Nanobody replacements against a Rhodanobacter glutaredoxin

Target, glutaredoxin from an unclassified Rhodanobacter: MTLAHPLLSPQPTDAMHIVVYQSEHCPVCRRVTAELVDVCRQLDAATEVREVLAHLEQAARLGITRPPAVIVDGRLFGQGHGVSTKLRRKWLA

Starting binder, a nanobody (VHH): QVQLQESGGGLVQAGGSLRLSCAASGTDISSYILGWYRQAPGKEREFVATITPDGVTKYADSVKGRFTISRDNAKNTVYLQMNSLKPEDTAVYYCAVLRYDYGDGGGFKIYWGQGTQVTVSS

Structure prediction before any mutation:
Amino acid sequence: MTLAHPLLSPQPTDAMHIVVYQSEHCPVCRRVTAELVDVCRQLDAATEVREVLAHLEQAARLGITRPPAVIVDGRLFGQGHGVSTKLRRKWLA
Amino acid sequence: QVQLQESGGGLVQAGGSLRLSCAASGTDISSYILGWYRQAPGKEREFVATITPDGVTKYADSVKGRFTISRDNAKNTVYLQMNSLKPEDTAVYYCAVLRYDYGDGGGFKIYWGQGTQVTVSS
């Protein structure tokens, strides 16, 4: 677009964009999601957290079957209980 | 084999009410999260409501105050009461049984019904 945008702001796309899909019905998922948010903060990444049950069609298209799942710039990076460690190793190690 | 069958759909005037039912067989639903989702023509299936085994409910903003999800574990059935219906509510409505496996190789599994058509005329 058009825009180019909205956009009298600085280039909004310099930051990494991370979406975390999680489930409120899983206590381990809550802890891992908190770890993910902390990693995202250290990366200075634009971050969104979604409840998987409210976004099932999007989750299915992304291949999400084991929350918590991490989407980096629109693509599935990883999922499951070890995903915070994987994200940290990739970008904070 | 888990099977879900929705019923109660139909044609209704705007402002009217319908009650959807979804009967499950092949599993006991009492320990599972139950949900309703809907799909309008040309759109993705979207979240409507969920209810936990403990009775905690969540709703899409577009239906809050008008729709009520409930469960009857003795009948192995989930319901959606739809009041103050609008043309925008027109869709195929699907019930869902949602199962989580919290183990290391686990995940979640969703069982879908076949859907029931709801048409709200203006």
């Amino acid at each position: 677009m058009t825009l180019a945008h909205p956009l009298l702001s600085p280039q909004p796309t310099d930051a990494m964009h991370i979406v975390v899909y999680q489930s409120e019905h899983c206590p381990v998922c809550r802890r891992v999601t908190a770890e993910l948010v902390d990693v995202c903060r250290q990366l200075d990444a634009a971050t969104e957290v979604r409840e998987v049950l409210a976004h099932l069609e999007q989750a299915a298209r992304l291949g999400i079957t084991r929350p918590p799942a991490v989407i980096v710039d629109g693509r599935l990076f990883g999922q499951g209980h070890g995903v915070s460690t994987k994200l940290r190793r990739k970008w904070l190690a | 084999q888990v099977q879900l069958q929705e019923s109660g759909g139909g044609l209704v005037q705007a402002g009217g009410s319908l009650r959807l039912s979804c009967a499950a067989s092949g599993t006991d639903i009492s320990s599972y999260i139950l949900g309703w989702y809907r799909q309008a023509p040309g759109k993705e299936r979207e979240f409507v409501a969920t209810i936990t085994p403990d009775g905690v409910t969540k709703y899409a903003d577009s239906v809050k105050g008008r729709f009520t999800i409930s469960r009857d574990n003795a009948k192995n059935t989930v319901y959606l009461q739809m009041n103050s219906l609008k043309p925008e509510d027109t869709a195929v409505y699907y019930c869902a049984v949602l199962r989580y496996d919290y183990g290391d190789g686990g995940g979640f599994k969703i069982y879908w019904g076949q859907g029931t058509q709801v048409t709200v005329s203006s």

The site joins a helical surface on the target (Val52, Leu53, Ala54, Leu56, Glu57, Arg61) with loops around Ser23–Pro27 and Ile64–Pro67. The nanobody meets it with its framework and CDR loops, especially CDR3. All structures and binding outcomes here are computed predictions, with no measurements behind them.

Numbering is sequential along each chain, not an antibody scheme. Replaced residues belong to the binder, and the residues they touch belong to the target. Each mutant is built on and compared with the baseline, the best design so far.

1. This mutant combines p.Ile33Met in CDR1 with p.Tyr102Phe, p.Gly103Tyr and p.Phe108Pro in CDR3. Ile33 touches target His25 and Leu53, Tyr102 touches Cys26, and Gly103 has no lasting partner. Phe108 lies against Val52, Leu56, Thr65 and Pro67 and forms a backbone hydrogen bond with Thr65. Would these replacements hurt the modelled grip? Prediction: Yes, they would weaken it greatly. The binder cannot be placed reliably. Proline lacks a backbone NH and could disrupt the Thr65 pairing, though no replacement is tested alone.

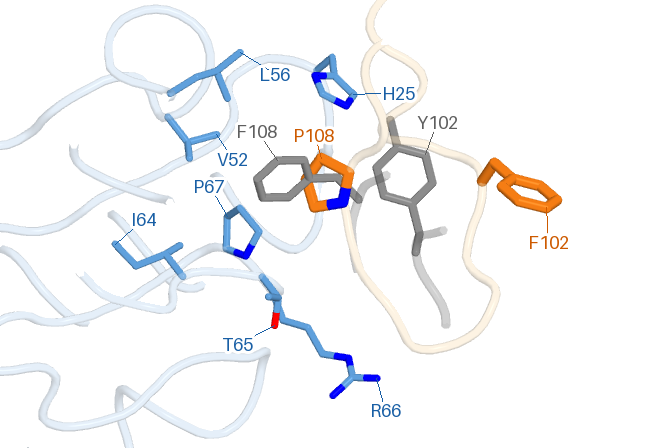
Binder p.Phe108Pro and p.Tyr102Phe are shown with target His25, Val52, Leu56 and Ile64–Pro67, with old side chains gray, new ones orange and target residues blue. Here and below, any dashes link polar atoms that lie close in one sampled model; only those that persist from model to model count as bonds in the text.

2. In CDR3, p.Leu98Ala replaces a leucine resting on target Leu53. Is this mutant predicted to bind more strongly? Prediction: No, it appears to bind more weakly. Alanine scarcely reaches Leu53, and binder Glu44 and Phe108 lose their packing against target Glu57 and Thr65, respectively. A methyl group is probably too small to cover this hydrophobic spot.

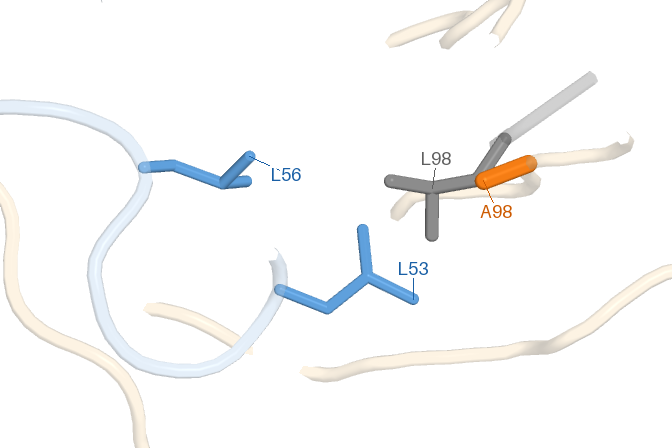
Binder p.Leu98Ala is shown with target Leu53 and Leu56.

3. Here p.Lys58Arg in CDR2 accompanies p.Tyr100Pro, p.Tyr102His and p.Asp104Thr in CDR3. Lys58 forms a salt bridge with target Glu24, Tyr100 touches and hydrogen-bonds to Ser23, Tyr102 meets Cys26, and Asp104 grazes His81. Does this set strengthen the computed hold? Prediction: No, binding gets much weaker. No dependable arrangement of the complex emerges. Arginine preserves the charge, so losing two tyrosines and constraining CDR3 with proline are likelier causes, but the effects cannot be separated.

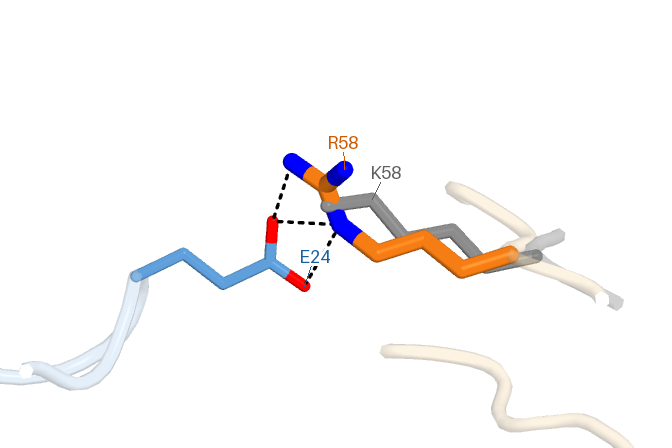
Binder p.Lys58Arg is shown with target Glu24.

4. This mutant carries p.Leu98Arg, p.Tyr102Phe, p.Gly105Arg and p.Gly107Asp, all in CDR3. Leu98 contacts target Leu53 and Tyr102 contacts Cys26. Both glycines brush Arg66, and Gly107 also brushes Thr65. Does the combination help or harm predicted binding? Prediction: It harms it severely. The binder's position is too uncertain to assign contacts. A charge facing hydrophobic Leu53 may be costly, as may the loss of two flexible glycines.

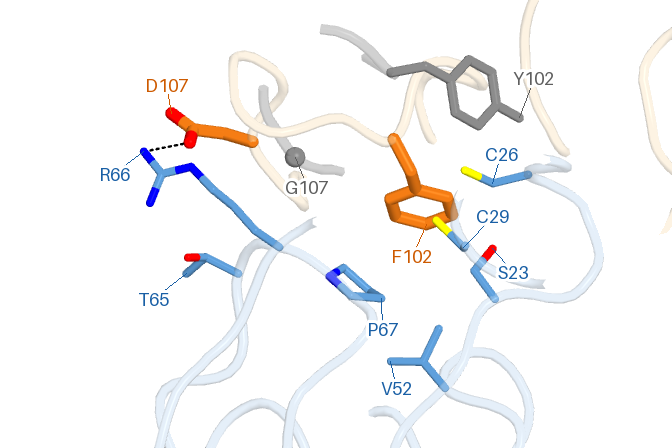
Binder p.Tyr102Phe and p.Gly107Asp are shown with target Ser23, Cys26, Cys29, Val52 and Thr65–Pro67.

5. The replacement p.Gly103Ser alters a CDR3 residue with no consistent target contact. Does it give better predicted affinity than the baseline? Prediction: No, about equal affinity. Serine finds no partner either, and the loop seems to accommodate its small side chain. The starting design remains the baseline.

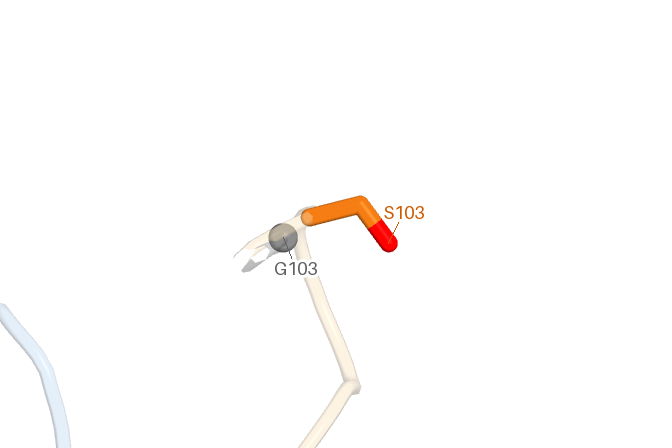
Binder p.Gly103Ser is shown, with no target residue near enough to draw.

6. Here p.Asp104Tyr joins p.Phe108Asn. Asp104 only grazes target His81, while Phe108 covers Val52, Leu56, Thr65 and Pro67. What is the expected effect on binding? Prediction: The pair is expected to diminish it. Tyr104 settles against His81, and Asn108 hydrogen-bonds to the Thr65 backbone but gives up the ring's packing. Binder Tyr100 gains contact with target Val52 while losing its Ser23 hydrogen bond, and binder Arg45 loses its salt bridge to Glu57. A polar amide probably suits this largely nonpolar patch poorly, although the tyrosine could contribute.

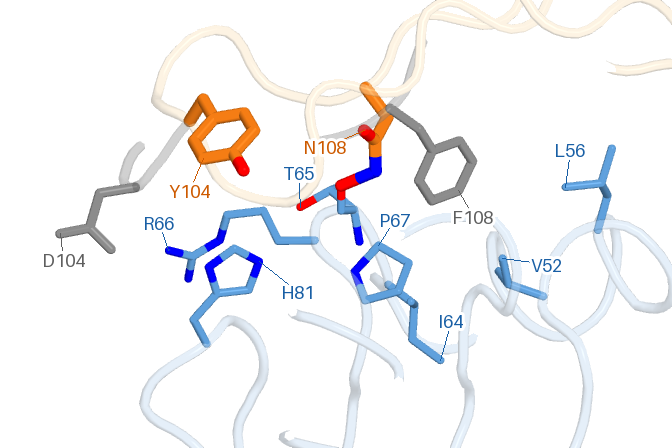
Binder p.Phe108Asn and p.Asp104Tyr are shown with target Val52, Leu56, Ile64–Pro67 and His81.

7. On its own, p.Phe108Ile replaces that same ring over target Val52, Leu56, Thr65 and Pro67. Would it hurt the modelled grip? Prediction: No, binding should hold steady. Isoleucine no longer packs against Leu56 or Thr65, but keeps Val52, Pro67 and the backbone bond to Thr65. This suggests that the position needs hydrophobic bulk without requiring an aromatic ring.

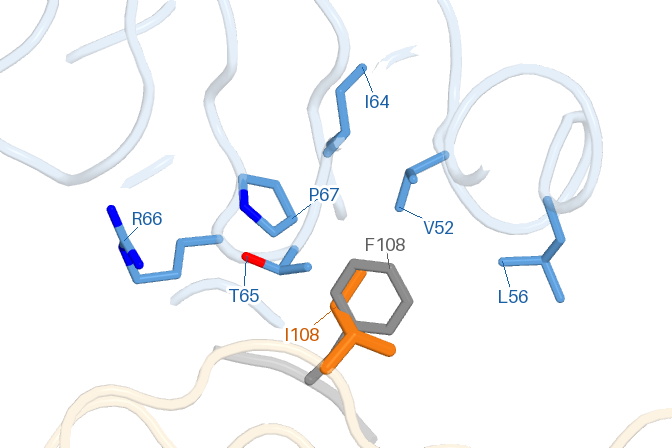
Binder p.Phe108Ile is shown with target Val52, Leu56 and Ile64–Pro67.

8. This mutant pairs p.Asp104Tyr with p.Gly106Trp in CDR3, where the old residues lightly touch target His81 and Arg66, respectively. Is it predicted to bind more strongly? Prediction: No, it appears comparable. Tyr104 has no stable partner, while Trp106 spreads across Cys26, Cys29, Arg66, Pro67 and His81. Binder Glu44 loses its packing on target Glu57, and Phe108 loses Leu56. Those losses may offset the new contacts, and neither replacement is kept.

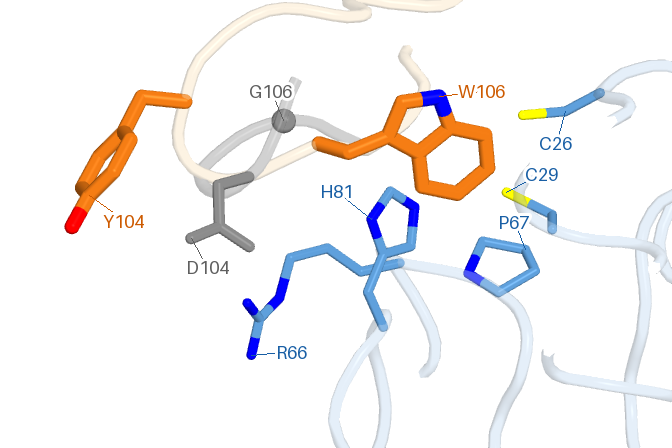
Binder p.Gly106Trp and p.Asp104Tyr are shown with target Cys26, Cys29, Arg66, Pro67 and His81.

9. Here p.Leu98Ile comes with p.Tyr100Phe. Leu98 sits on target Leu53, and Tyr100 touches and hydrogen-bonds to Ser23. Does the pair strengthen the computed hold? Prediction: Yes, it strengthens binding. Ile98 retains Leu53. Phe100 gives up the hydrogen bond but lies against Ser23, His25, Cys26 and Leu53, and binder Tyr102 gains target Pro27. Without its hydroxyl, the ring may seat more snugly, though the credit belongs to the pair. Both enter the baseline.

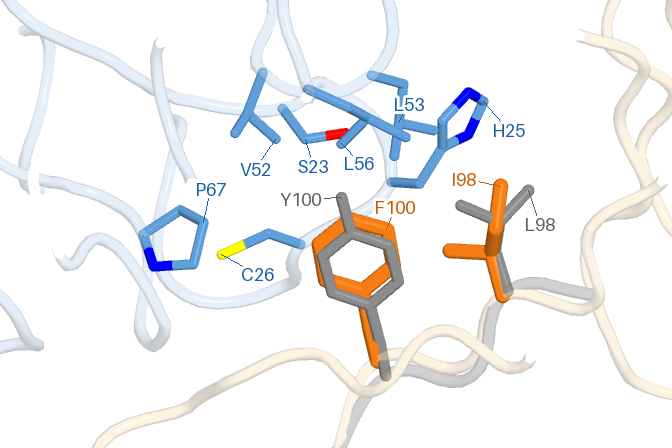
Binder p.Tyr100Phe and p.Leu98Ile are shown with target Ser23, His25, Cys26, Val52, Leu53, Leu56 and Pro67.

10. In CDR1, p.Ile33Leu reshapes a side chain touching target His25 and Leu53. Does it help or harm predicted binding? Prediction: Neither, really. Leucine keeps His25 and lets go of Leu53, perhaps at little cost because binder Ile98 and Phe100 already cover it. The baseline keeps isoleucine.

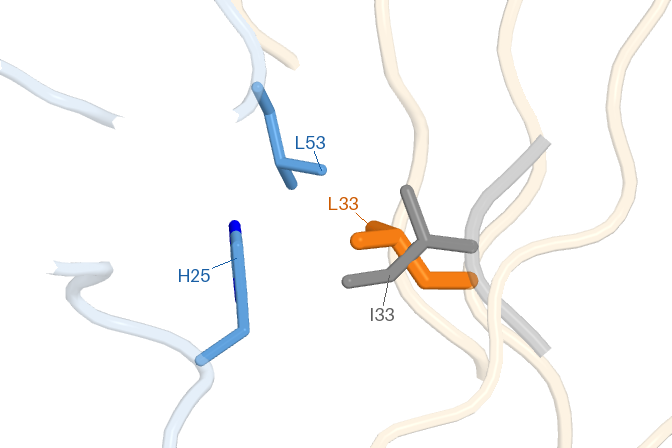
Binder p.Ile33Leu is shown with target His25 and Leu53.

11. In CDR3, p.Ile110Val shortens a side chain resting on target Leu56. Does it give better predicted affinity than the baseline? Prediction: Yes, better affinity. Valine still meets Leu56, and the backbone of binder Gly106 gains a hydrogen bond to target Arg66. The smaller residue may let the loop settle more comfortably. Val110 is carried forward.

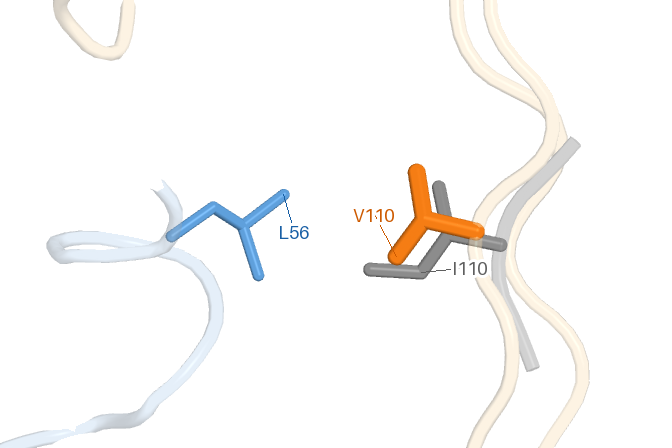
Binder p.Ile110Val is shown with target Leu56.

12. This mutant combines p.Ile33Val, p.Thr52Ser in CDR2, p.Gly107Leu and p.Phe108Met. Ile33 touches target His25 and Leu53, binder Thr52 grazes His25, Gly107 brushes Thr65 and Arg66, and Phe108 covers target Val52, Leu56, Thr65 and Pro67. What is the expected effect? Prediction: The set is expected to enhance binding. Val33 keeps only His25, which Ser52 still grazes. Leu107 lies against Thr65 and Arg66, while Met108 retains Val52, Leu56, Pro67 and the Thr65 backbone bond. Binder Tyr102 loses Cys26, and Gly106 loses its hydrogen bond to Arg66. The added leucine surface may outweigh these losses, but its share is unknown. All four join the baseline.

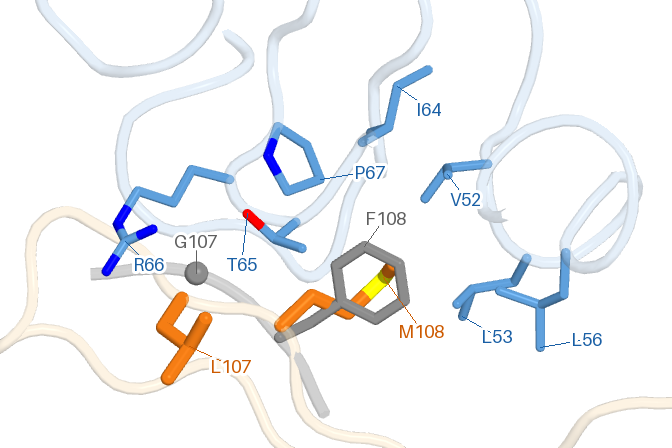
Binder p.Phe108Met and p.Gly107Leu are shown with target Val52, Leu53, Leu56 and Ile64–Pro67.

13. The replacement p.Tyr102Pro removes an aromatic ring that now rests on target Pro27. Would it hurt the modelled grip? Prediction: No, binding should hold steady. Proline keeps the contact, suggesting that a large ring is unnecessary here. The baseline is unchanged.

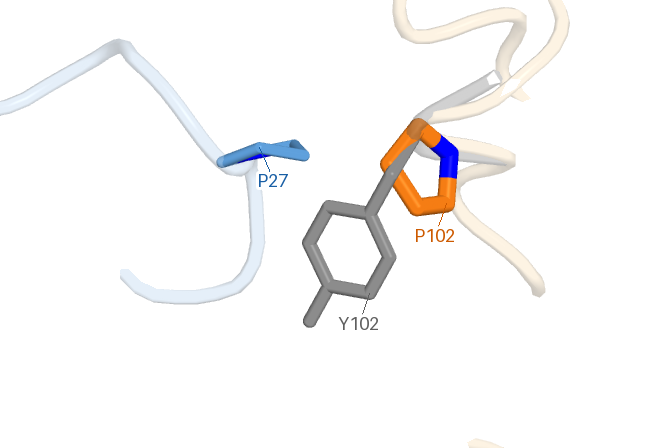
Binder p.Tyr102Pro is shown with target Pro27.

14. Here the replacements are p.Phe100Lys, p.Gly106Leu, p.Leu107Met and p.Val110Ile. Phe100 contacts target Ser23, His25, Cys26 and Leu53, Gly106 skims Thr65–Pro67, Leu107 meets Thr65 and Arg66, and Val110 meets Leu56. Is this mutant predicted to bind more strongly? Prediction: No, it appears to bind far more weakly. Lys100 has no lasting contact, Leu106 only brushes Arg66 and Pro67, Met107 keeps just Arg66, and Ile110 stays on Leu56. Binder Tyr102 loses Pro27, Met108 loses Leu56, and Glu44 approaches the like-charged target Glu57. Trading a well-packed ring for a charge is a likely cause, alongside reversing the favorable change at 110.

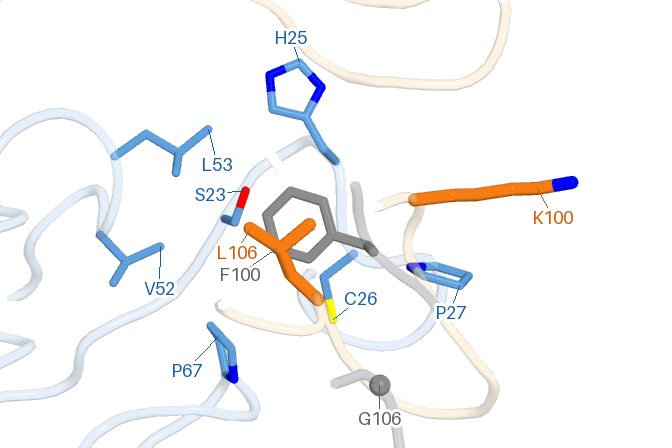
Binder p.Phe100Lys and p.Gly106Leu are shown with target Ser23, His25–Pro27, Val52, Leu53 and Pro67.

15. This mutant pairs p.Phe100Met with p.Gly106Asp. Again, Phe100 covers target Ser23, His25, Cys26 and Leu53, and Gly106 skims Thr65–Pro67. Does the pair strengthen the computed hold? Prediction: No, binding stays roughly where it was. Met100 retains all but Leu53, Asp106 merely grazes Arg66, and binder Leu107 loses Thr65. Being nonpolar, methionine can apparently do much of the ring's work. Neither replacement is kept.

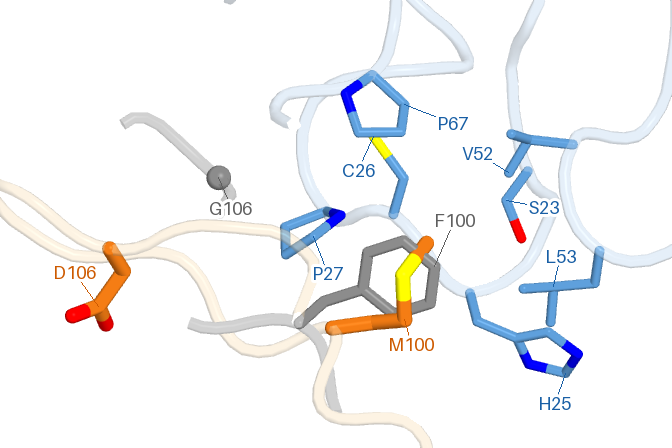
Binder p.Phe100Met and p.Gly106Asp are shown with target Ser23, His25–Pro27, Val52, Leu53 and Pro67.

16. Here p.Leu34Gly in CDR1 accompanies p.Tyr102Asn, p.Asp104Arg and p.Lys109Thr in CDR3. Leu34 and Lys109 have no regular target partners, Tyr102 rests on Pro27, and Asp104 grazes Arg66. Does the set help or harm predicted binding? Prediction: It helps. Asn102 keeps Pro27, the backbone of Arg104 hydrogen-bonds to target Arg66, and Gly34 and Thr109 remain out of steady contact. That bond may contribute, but it does not depend on arginine's charge, and the contacts leave the gain only partly explained. All four are carried forward.

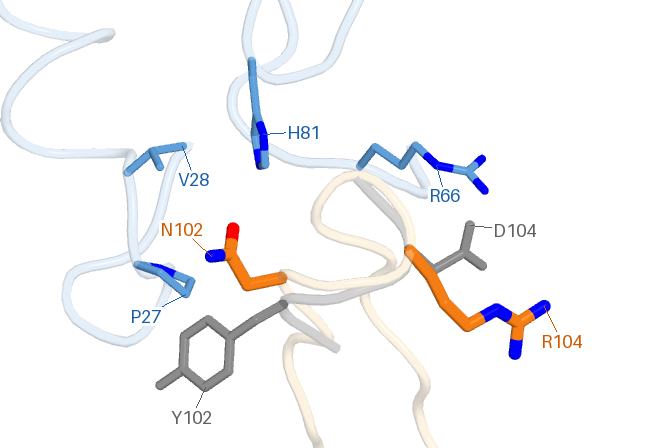
Binder p.Tyr102Asn and p.Asp104Arg are shown with target Pro27, Val28, Arg66 and His81.

Mutant 16 is the best design overall, with a confidently modelled interface and much stronger predicted binding than the starting nanobody.

Final binder: QVQLQESGGGLVQAGGSLRLSCAASGTDISSYVGGWYRQAPGKEREFVATISPDGVTKYADSVKGRFTISRDNAKNTVYLQMNSLKPEDTAVYYCAVIRFDNGRGGLMTVYWGQGTQVTVSS

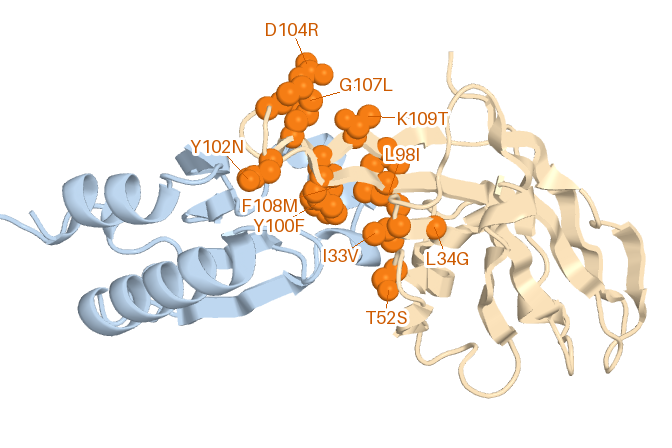
The whole final complex shows the target in pale blue, the binder in pale orange and side chains that differ from the start as orange spheres.

Against this target, the predictions favor a hydrophobic CDR3 face. Binder position 98 suits isoleucine or leucine against target Leu53. Position 100 suits phenylalanine, or possibly methionine, against Ser23, His25 and Cys26. Position 108 accepts phenylalanine, isoleucine or methionine over Val52 and Pro67, with its backbone bonded to Thr65. Valine is preferred to isoleucine at 110, beside Leu56, and the best design has leucine at 107 against Thr65 and Arg66. Positions 33 and 102 appear more tolerant.

The supporting contacts are retained throughout the baselines, though none is tested alone. Binder Tyr37, Phe47 and Trp112 cover target Ala54 and Leu56, with Tyr37 also hydrogen-bonding to the Leu53 backbone. Salt bridges join binder Glu44, Arg45 and Lys58 to target Arg61, Glu57 and Glu24, respectively.

The predictions argue against shrinking position 98 to alanine. Evidence from combined replacements also discourages charges at 98 or 100, proline at 100 or 108, and asparagine at 108. Extra bulk at 106 brings no predicted gain in the mutants tried, so the favored approach is to keep the hydrophobic patch around target Val52, Leu53, Leu56 and Pro67 closely covered.